User: The target is an integration host factor-like helix-two turn-helix domain-containing protein from Collinsella.

Target sequence: MPSTLPTQTAEDLAKFQRKAMEARIRYAETKQQLKHGERSLKSVLDDDDLQRMRVRDVIAALPGMGKNSTEKLMDKIGIAKSRRISGLGARQYKALLDKFGE

Starting binder: QPFDREEVLQEFQELTNSAESDEEAEDVLEEIKEFIKELDENGEDELSDALYYMRQDYERKFEEAQQ

Modelled complex:
Amino acid sequence: MPSTLPTQTAEDLAKFQRKAMEARIRYAETKQQLKHGERSLKSVLDDDDLQRMRVRDVIAALPGMGKNSTEKLMDKIGIAKSRRISGLGARQYKALLDKFGE
Amino acid sequence: QPFDREEVLQEFQELTNSAESDEEAEDVLEEIKEFIKELDENGEDELSDALYYMRQDYERKFEEAQQ
Repeated sequence: MPSTLPTQTAEDLAKFQRKAMEARIRYAETKQQLKHGERSLKSVLDDDDLQRMRVRDVIAALPGMGKNSTEKLMDKIGIAKSRRISGLGARQYKALLDKFGE
Repeated sequence: QPFDREEVLQEFQELTNSAESDEEAEDVLEEIKEFIKELDENGEDELSDALYYMRQDYERKFEEAQQ
């Protein structure tokens, strides 16, 4: 039986690359907001548009945090180095909020 | 060797377009998902996100075709 499956075009590929670039811009803006205390950790973790953001980048952007302290915290909680927000388990989510008083 | 983003995207475009059955399309969706995991482990964030949107779009079109 012939498939009715759709195809993807060169225009589609350009669209996907554009969406990826827009997401990276959004993540960079989010990191600045976290760094300047303009946005809470909880608001970032709960944002449907930020779910592919790296947990490492979110934590490292918080005031007073850096690469080494972020790695230590993630190791302590058991969050893999490559984890994106969407992959956080309930215990890990709670542990992060508890750490930062949220 | 670093990933060539356009070459990878074109290869997966060809893979999606080569599917001839619903089962093959589902296999392609799973293959893209697995490659995204590899890219994530290698820090290839821009390519990973582009493939994520490709997979999402293909899955949406597949679901619409079933209606």

Reply: All structures and binding outcomes here are predictions, with no experimental backing.

User: Binder Lys61, in helix 3, packs against target Pro6, hydrogen-bonds to Thr7's backbone and forms a salt bridge with Asp12. After K61Q, how well does this binder bind?

Reply: Probably less well than before. Glutamine keeps the Pro6 and Thr7 contacts, but its neutral amide cannot form the salt bridge, which likely explains the drop. The starting design remains the template.

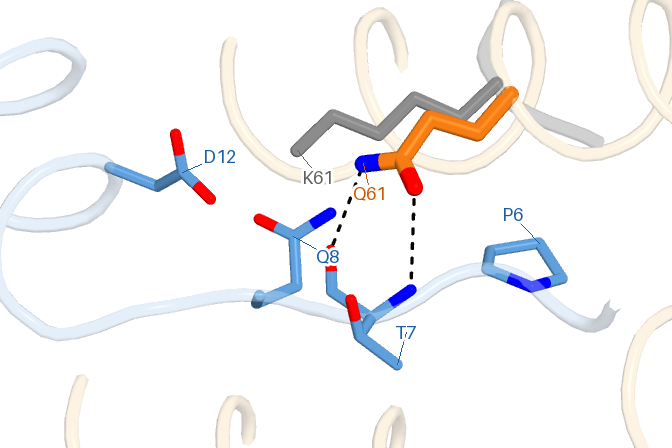
K61Q beside target Pro6, Thr7, Gln8 and Asp12, with the old side chain gray, the new one orange and target residues blue. Only one of the repeated predictions is pictured each time, with dashes for its possible hydrogen bonds; a bond that most other predictions lack is treated as absent in the text.

User: Binder Thr16, in helix 1, hydrogen-bonds to target Gln8. Does T16I strengthen the binder's hold?

Reply: Yes, it is predicted to. Isoleucine only grazes Gln8, but binder Gln13 now hydrogen-bonds to that residue's side chain instead of its backbone, and binder Leu9 gains contact with target Leu13. The benefit may come from this resettling of helix 1. T16I joins the template.

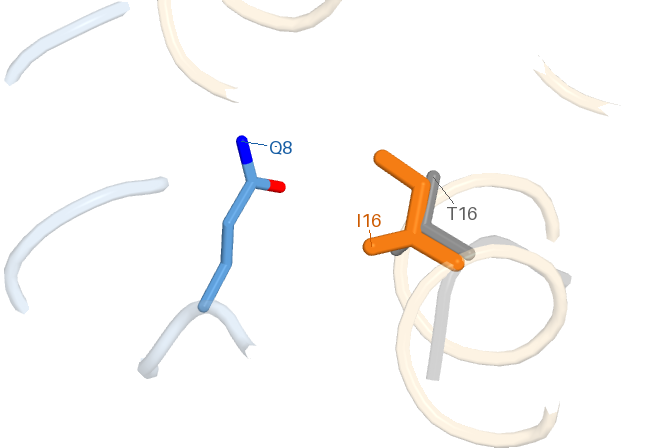
T16I beside target Gln8.

User: Binder Gln1 makes no steady target contact. Does Q1H make the binder stick better?

Reply: No, predicted binding stays roughly where it was. Histidine finds no lasting partner from this terminal loop either, and the template keeps Gln1.

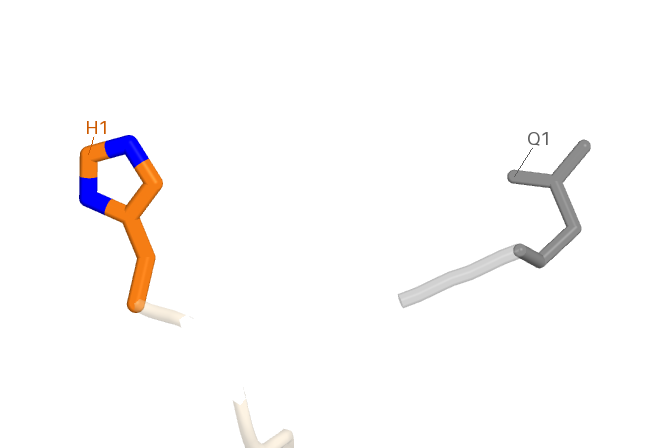
Q1H, with the old binder laid onto the new pose and no target residue close enough to draw.

User: In helix 3, binder Ser48 hydrogen-bonds to target Arg52, and binder Phe62 rests on target Leu5. Binder Asp57 hydrogen-bonds to target Gln8, pairs with Lys15, packs against Phe16 and lies near the like-charged Asp12. Would S48E, D57N and F62Q together hurt?

Reply: Yes, they are predicted to hurt badly, and the variant is dropped. It has no reliable docked arrangement to inspect. Losing both Asp57's charge and Phe62's ring could matter, but the effects cannot be separated.

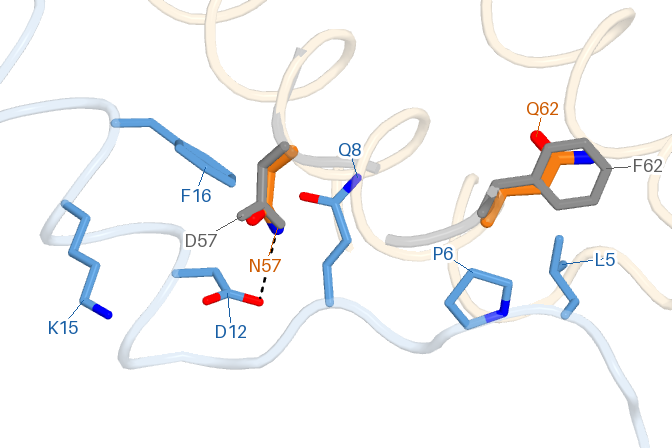
D57N and F62Q among target Leu5, Pro6, Gln8, Asp12, Lys15 and Phe16.

User: Does S48D alone, replacing the serine bonded to target Arg52, make this a weaker binder?

Reply: No, predicted binding is about unchanged. Aspartate forms salt bridges with target Arg52 and Arg84, but binder Asp57 loses its pairing with target Lys15, and binder Asp45 approaches the target's own Asp57. Gains and costs may cancel. Ser48 stays.

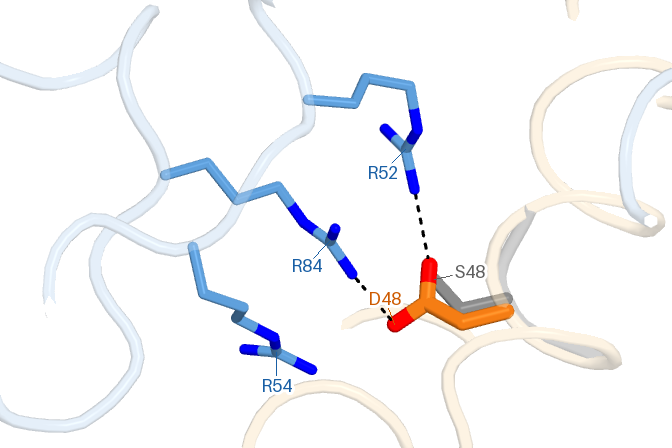
S48D beside target Arg52, Arg54 and Arg84.

User: Binder Gln13 packs against target Gln8 and Leu13 and hydrogen-bonds to Gln8 and Thr9's backbone. What happens with Q13N?

Reply: Binding probably deteriorates. Asparagine keeps the packing but loses the hydrogen bonds, presumably because its shorter side chain cannot reach. Gln13 stays.

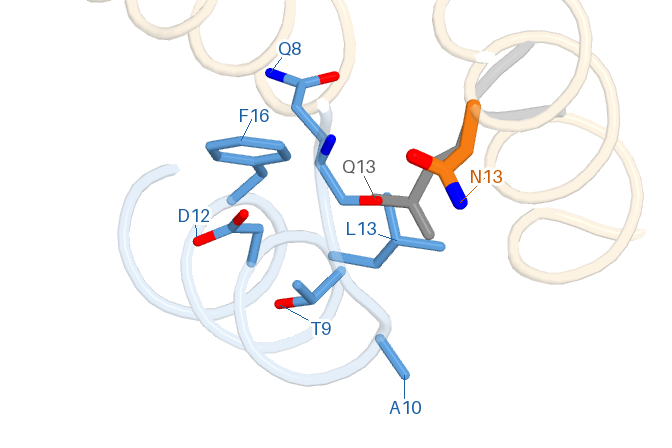
Q13N near target Gln8, Thr9 and Leu13.

User: Binder Ala25, in helix 2, grazes target Leu5, while binder Ser48 bonds to target Arg52 and binder Asp57 engages target Gln8, Lys15 and Phe16. How well does it bind after A25V, S48Y and D57L?

Reply: Probably far less well, so the template stands. Valine packs against target Leu5 and tyrosine against Arg52 and Arg84, while leucine keeps only Phe16. Binder Gln13 and Met54 also lose hydrogen bonds to target Gln8. The added packing seems a poor substitute for the polar contacts.

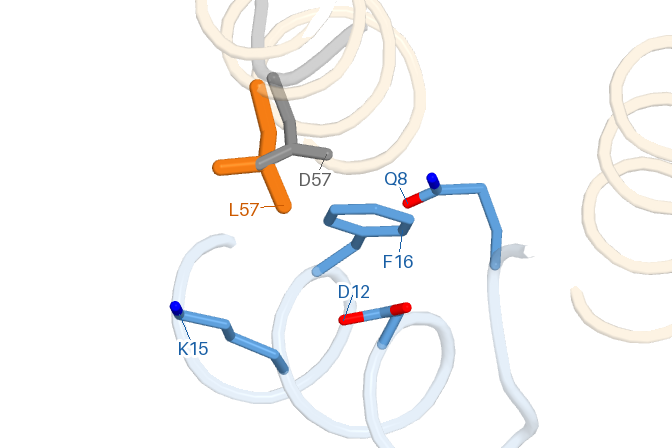
D57L beside target Gln8, Asp12, Lys15 and Phe16.

User: Binder Asn17 touches target Thr7 and bonds to Gln8's backbone, and binder Ala19, in a loop, brushes target Leu5. Binder Met54 packs against target Phe16 and bonds to Gln8 through its own backbone. Do N17R, A19G and M54F strengthen the hold?

Reply: No, predicted binding gets much weaker, with no dependable pose. Bulkier residues at 17 and 54 might crowd target Gln8, and glycine might loosen the loop, but none is tested alone. The template stands.

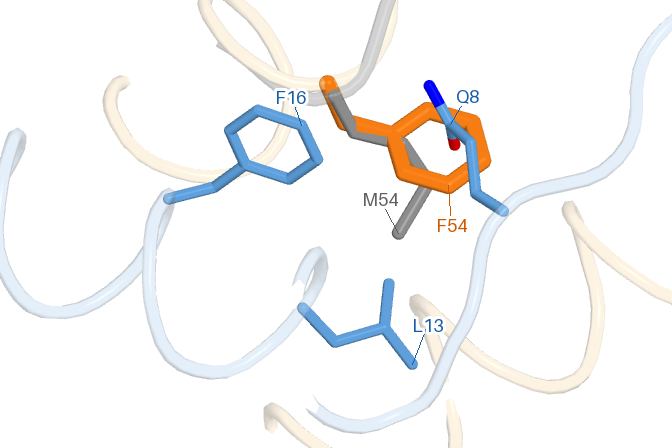
M54F beside target Gln8, Leu13 and Phe16.

User: Binder Tyr52 lies against target Arg52. Does Y52F improve binding?

Reply: No, it is expected to stay roughly level. Phenylalanine makes the same contact, suggesting that the hydroxyl is dispensable. The template keeps tyrosine.

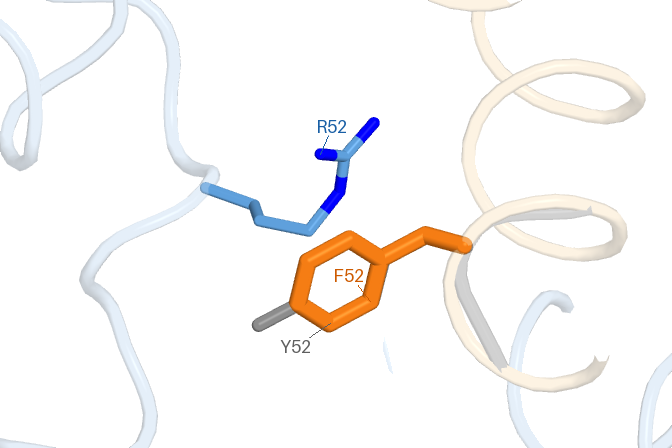
Y52F beside target Arg52.

User: Binder Glu6 hydrogen-bonds to target Gln17, binder Ile36 skims target Arg52, and binder Lys61 engages target Pro6, Thr7 and Asp12. Would E6Q, I36T and K61E hurt?

Reply: Yes, a large loss is predicted, and all are discarded. Binder Gln6 loses the hydrogen bond, Thr36 remains marginal, and Glu61 keeps only target Pro6. Placing an acid near target Asp12 is a plausible cause, consistent with K61Q, though the other edits may contribute.

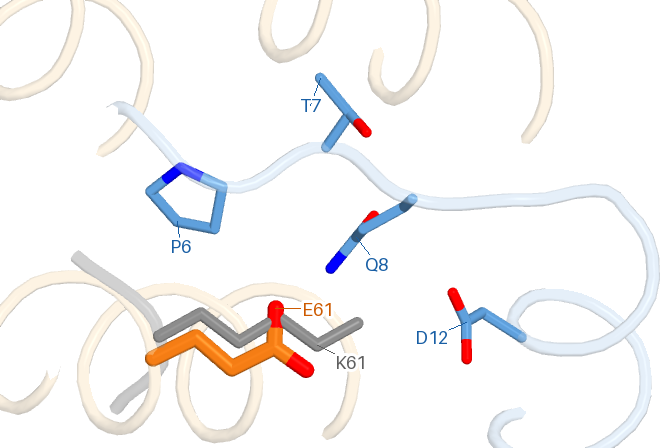
K61E near target Pro6, Thr7, Gln8 and Asp12.

User: Binder Asp22 and Ile36 lightly touch target Leu5 and Arg52, respectively, and binder Lys61 pairs with target Asp12. Do D22N, I36T and K61R make a weaker binder?

Reply: Yes, weaker in the prediction, so the template stands. Binder Asn22 and Thr36 stay peripheral. Arginine keeps lysine's contacts but comes near target Lys15, which may repel it. Alternatively, the polar Thr36 may unsettle the binder's fold.

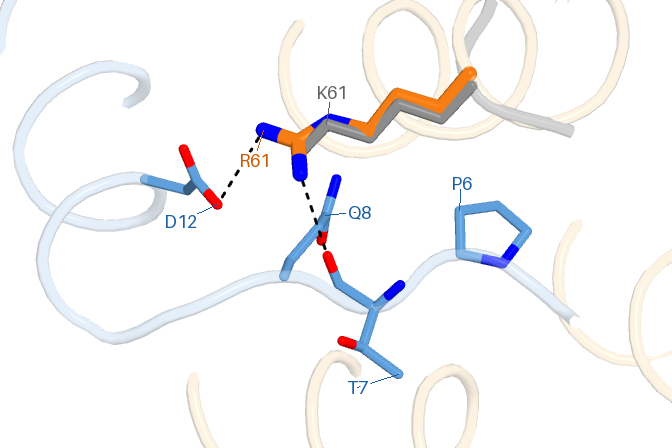
K61R near target Pro6, Thr7, Gln8 and Asp12.

User: Binder loop residues Ala19 and Ser21 graze target Leu5, and binder Ser48 bonds to target Arg52. What happens with A19Y, S21F and S48F?

Reply: Binding probably deteriorates sharply, and the variant is dropped. No trustworthy pose emerges. The large rings may not fit where small residues sit, but there are no contacts to confirm this.

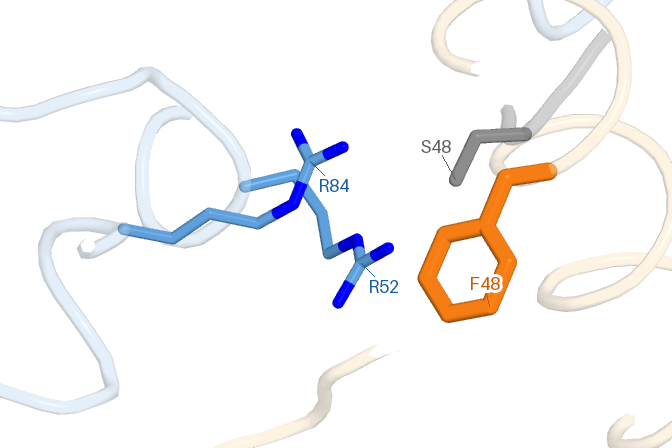
S48F beside target Arg52 and Arg84.

User: Binder Leu9 packs against target Leu13 and Gln17, binder Phe62 against target Leu5, and binder Ala65 just reaches target Pro6. How well does it bind after L9F, F62I and A65I?

Reply: Probably much less well, leaving the template unchanged. Binder Phe9 keeps only target Leu13, Ile62 shifts to target Pro6, and Ile65 contacts target Leu5 and Pro6. Binder Lys61 loses its bond to target Thr7, suggesting that the reshaped surface disturbs the target's N-terminal loop.

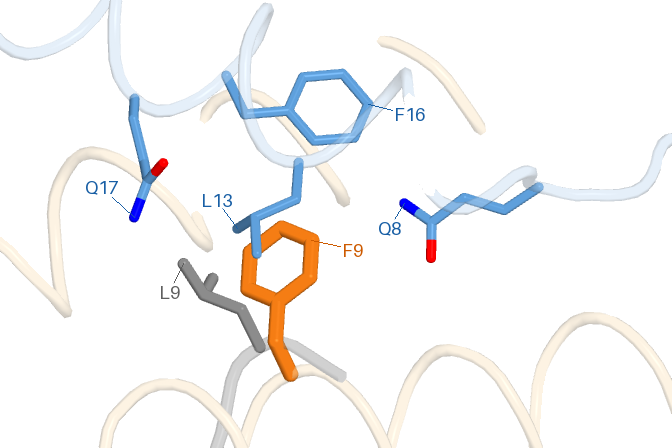
L9F among target Gln8, Leu13, Phe16 and Gln17.

User: Does A65S, where the binder's alanine grazes target Pro6, strengthen the hold?

Reply: No, predicted binding stays about the same. Serine makes equally slight contact, so this edge position seems to tolerate either small residue. The template keeps alanine.

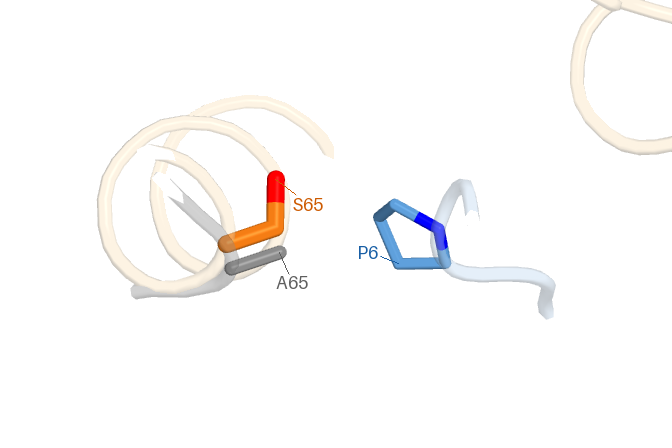
A65S beside target Pro6.

User: Binder Asp40, in helix 2, pairs with target Arg84 and bonds to Arg54 through its own backbone. Binder Asp57 engages target Gln8, Lys15 and Phe16, and binder Tyr58 rests on target Pro6. Do D40Q, D57M and Y58H improve binding?

Reply: No, predicted binding is far worse, and the variant is dropped. Its placement is too uncertain to read contacts from. Removing acids that pair with target Arg84 and Lys15 may be responsible, although Y58H could also matter.

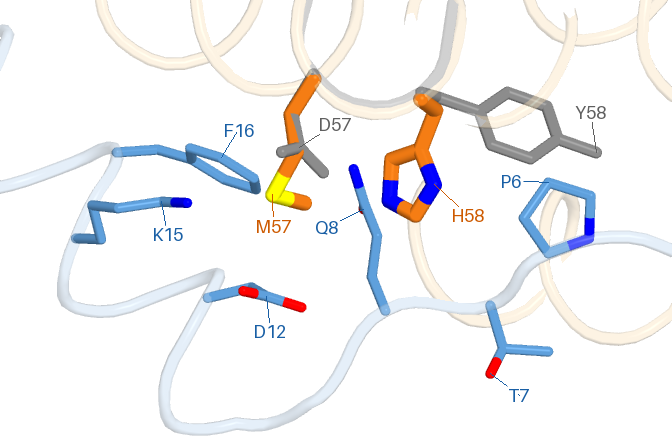
D57M and Y58H near target Pro6, Gln8, Lys15 and Phe16, with the variant laid onto the earlier design's pose.

User: Binder Ala50, in helix 3, only brushes target Phe16, Gln17 and Ala20. Binder Tyr52 lies against target Arg52, and binder Ala65 grazes target Pro6. Would A50I, Y52F and A65S hurt?

Reply: No, they should help, according to the prediction. Isoleucine packs against target Phe16 and Gln17, while binder Phe52 keeps its contact and Ser65 stays peripheral. Since Y52F and A65S each change little alone, A50I likely supplies the gain by filling space against the target helix. This comes despite binder Leu9 and Gln13 losing some contacts. All three edits join the template.

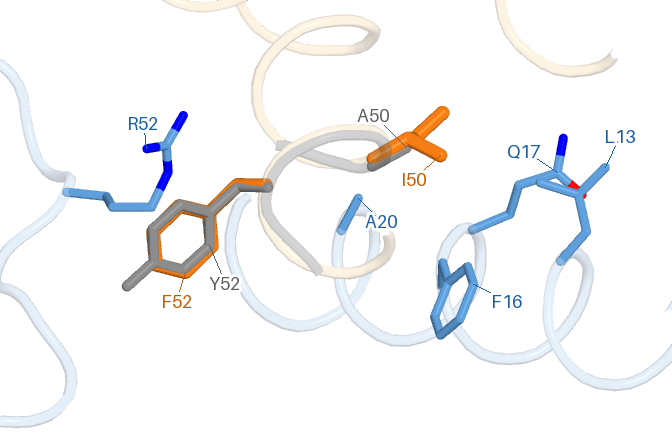
A50I and Y52F with target Leu13, Phe16, Gln17, Ala20 and Arg52.

User: Which design is best overall?

Reply: This last template, carrying T16I, A50I, Y52F and A65S. It has a confidently modelled interface and is predicted to bind better than the start.

Final binder: QPFDREEVLQEFQELINSAESDEEAEDVLEEIKEFIKELDENGEDELSDILFYMRQDYERKFEESQQ

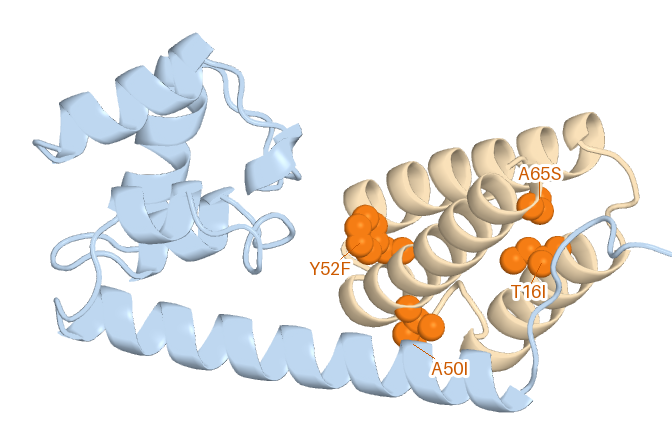
The whole final complex, with the target pale blue, the binder pale orange and side chains that differ from the start as orange spheres.

User: What does this target want from a binder?

Reply: The predictions favor nonpolar packing around target Phe16, supplied by binder Ile50, Tyr53 and Met54. Along the target's N-terminal loop, they favor isoleucine at binder position 16, glutamine's reach at 13 and lysine at 61 to pair with target Asp12. Binder Asn17 also hydrogen-bonds to this loop, and the rings of Tyr58 and Phe62 rest on it.

Target Arg52, Arg54 and Arg84 are met by binder Asp40, Asp45 and Asp49, and target Lys15 by binder Asp57, though none of these acids is tested alone. Binder positions 1, 48, 52 and 65 tolerate histidine, aspartate, phenylalanine and serine, respectively.

The predictions argue against shortening binder Gln13 or removing Lys61's charge. Less certainly, because the evidence comes from combined edits, they disfavor replacing Asp57 or Phe62 and putting large rings at 48.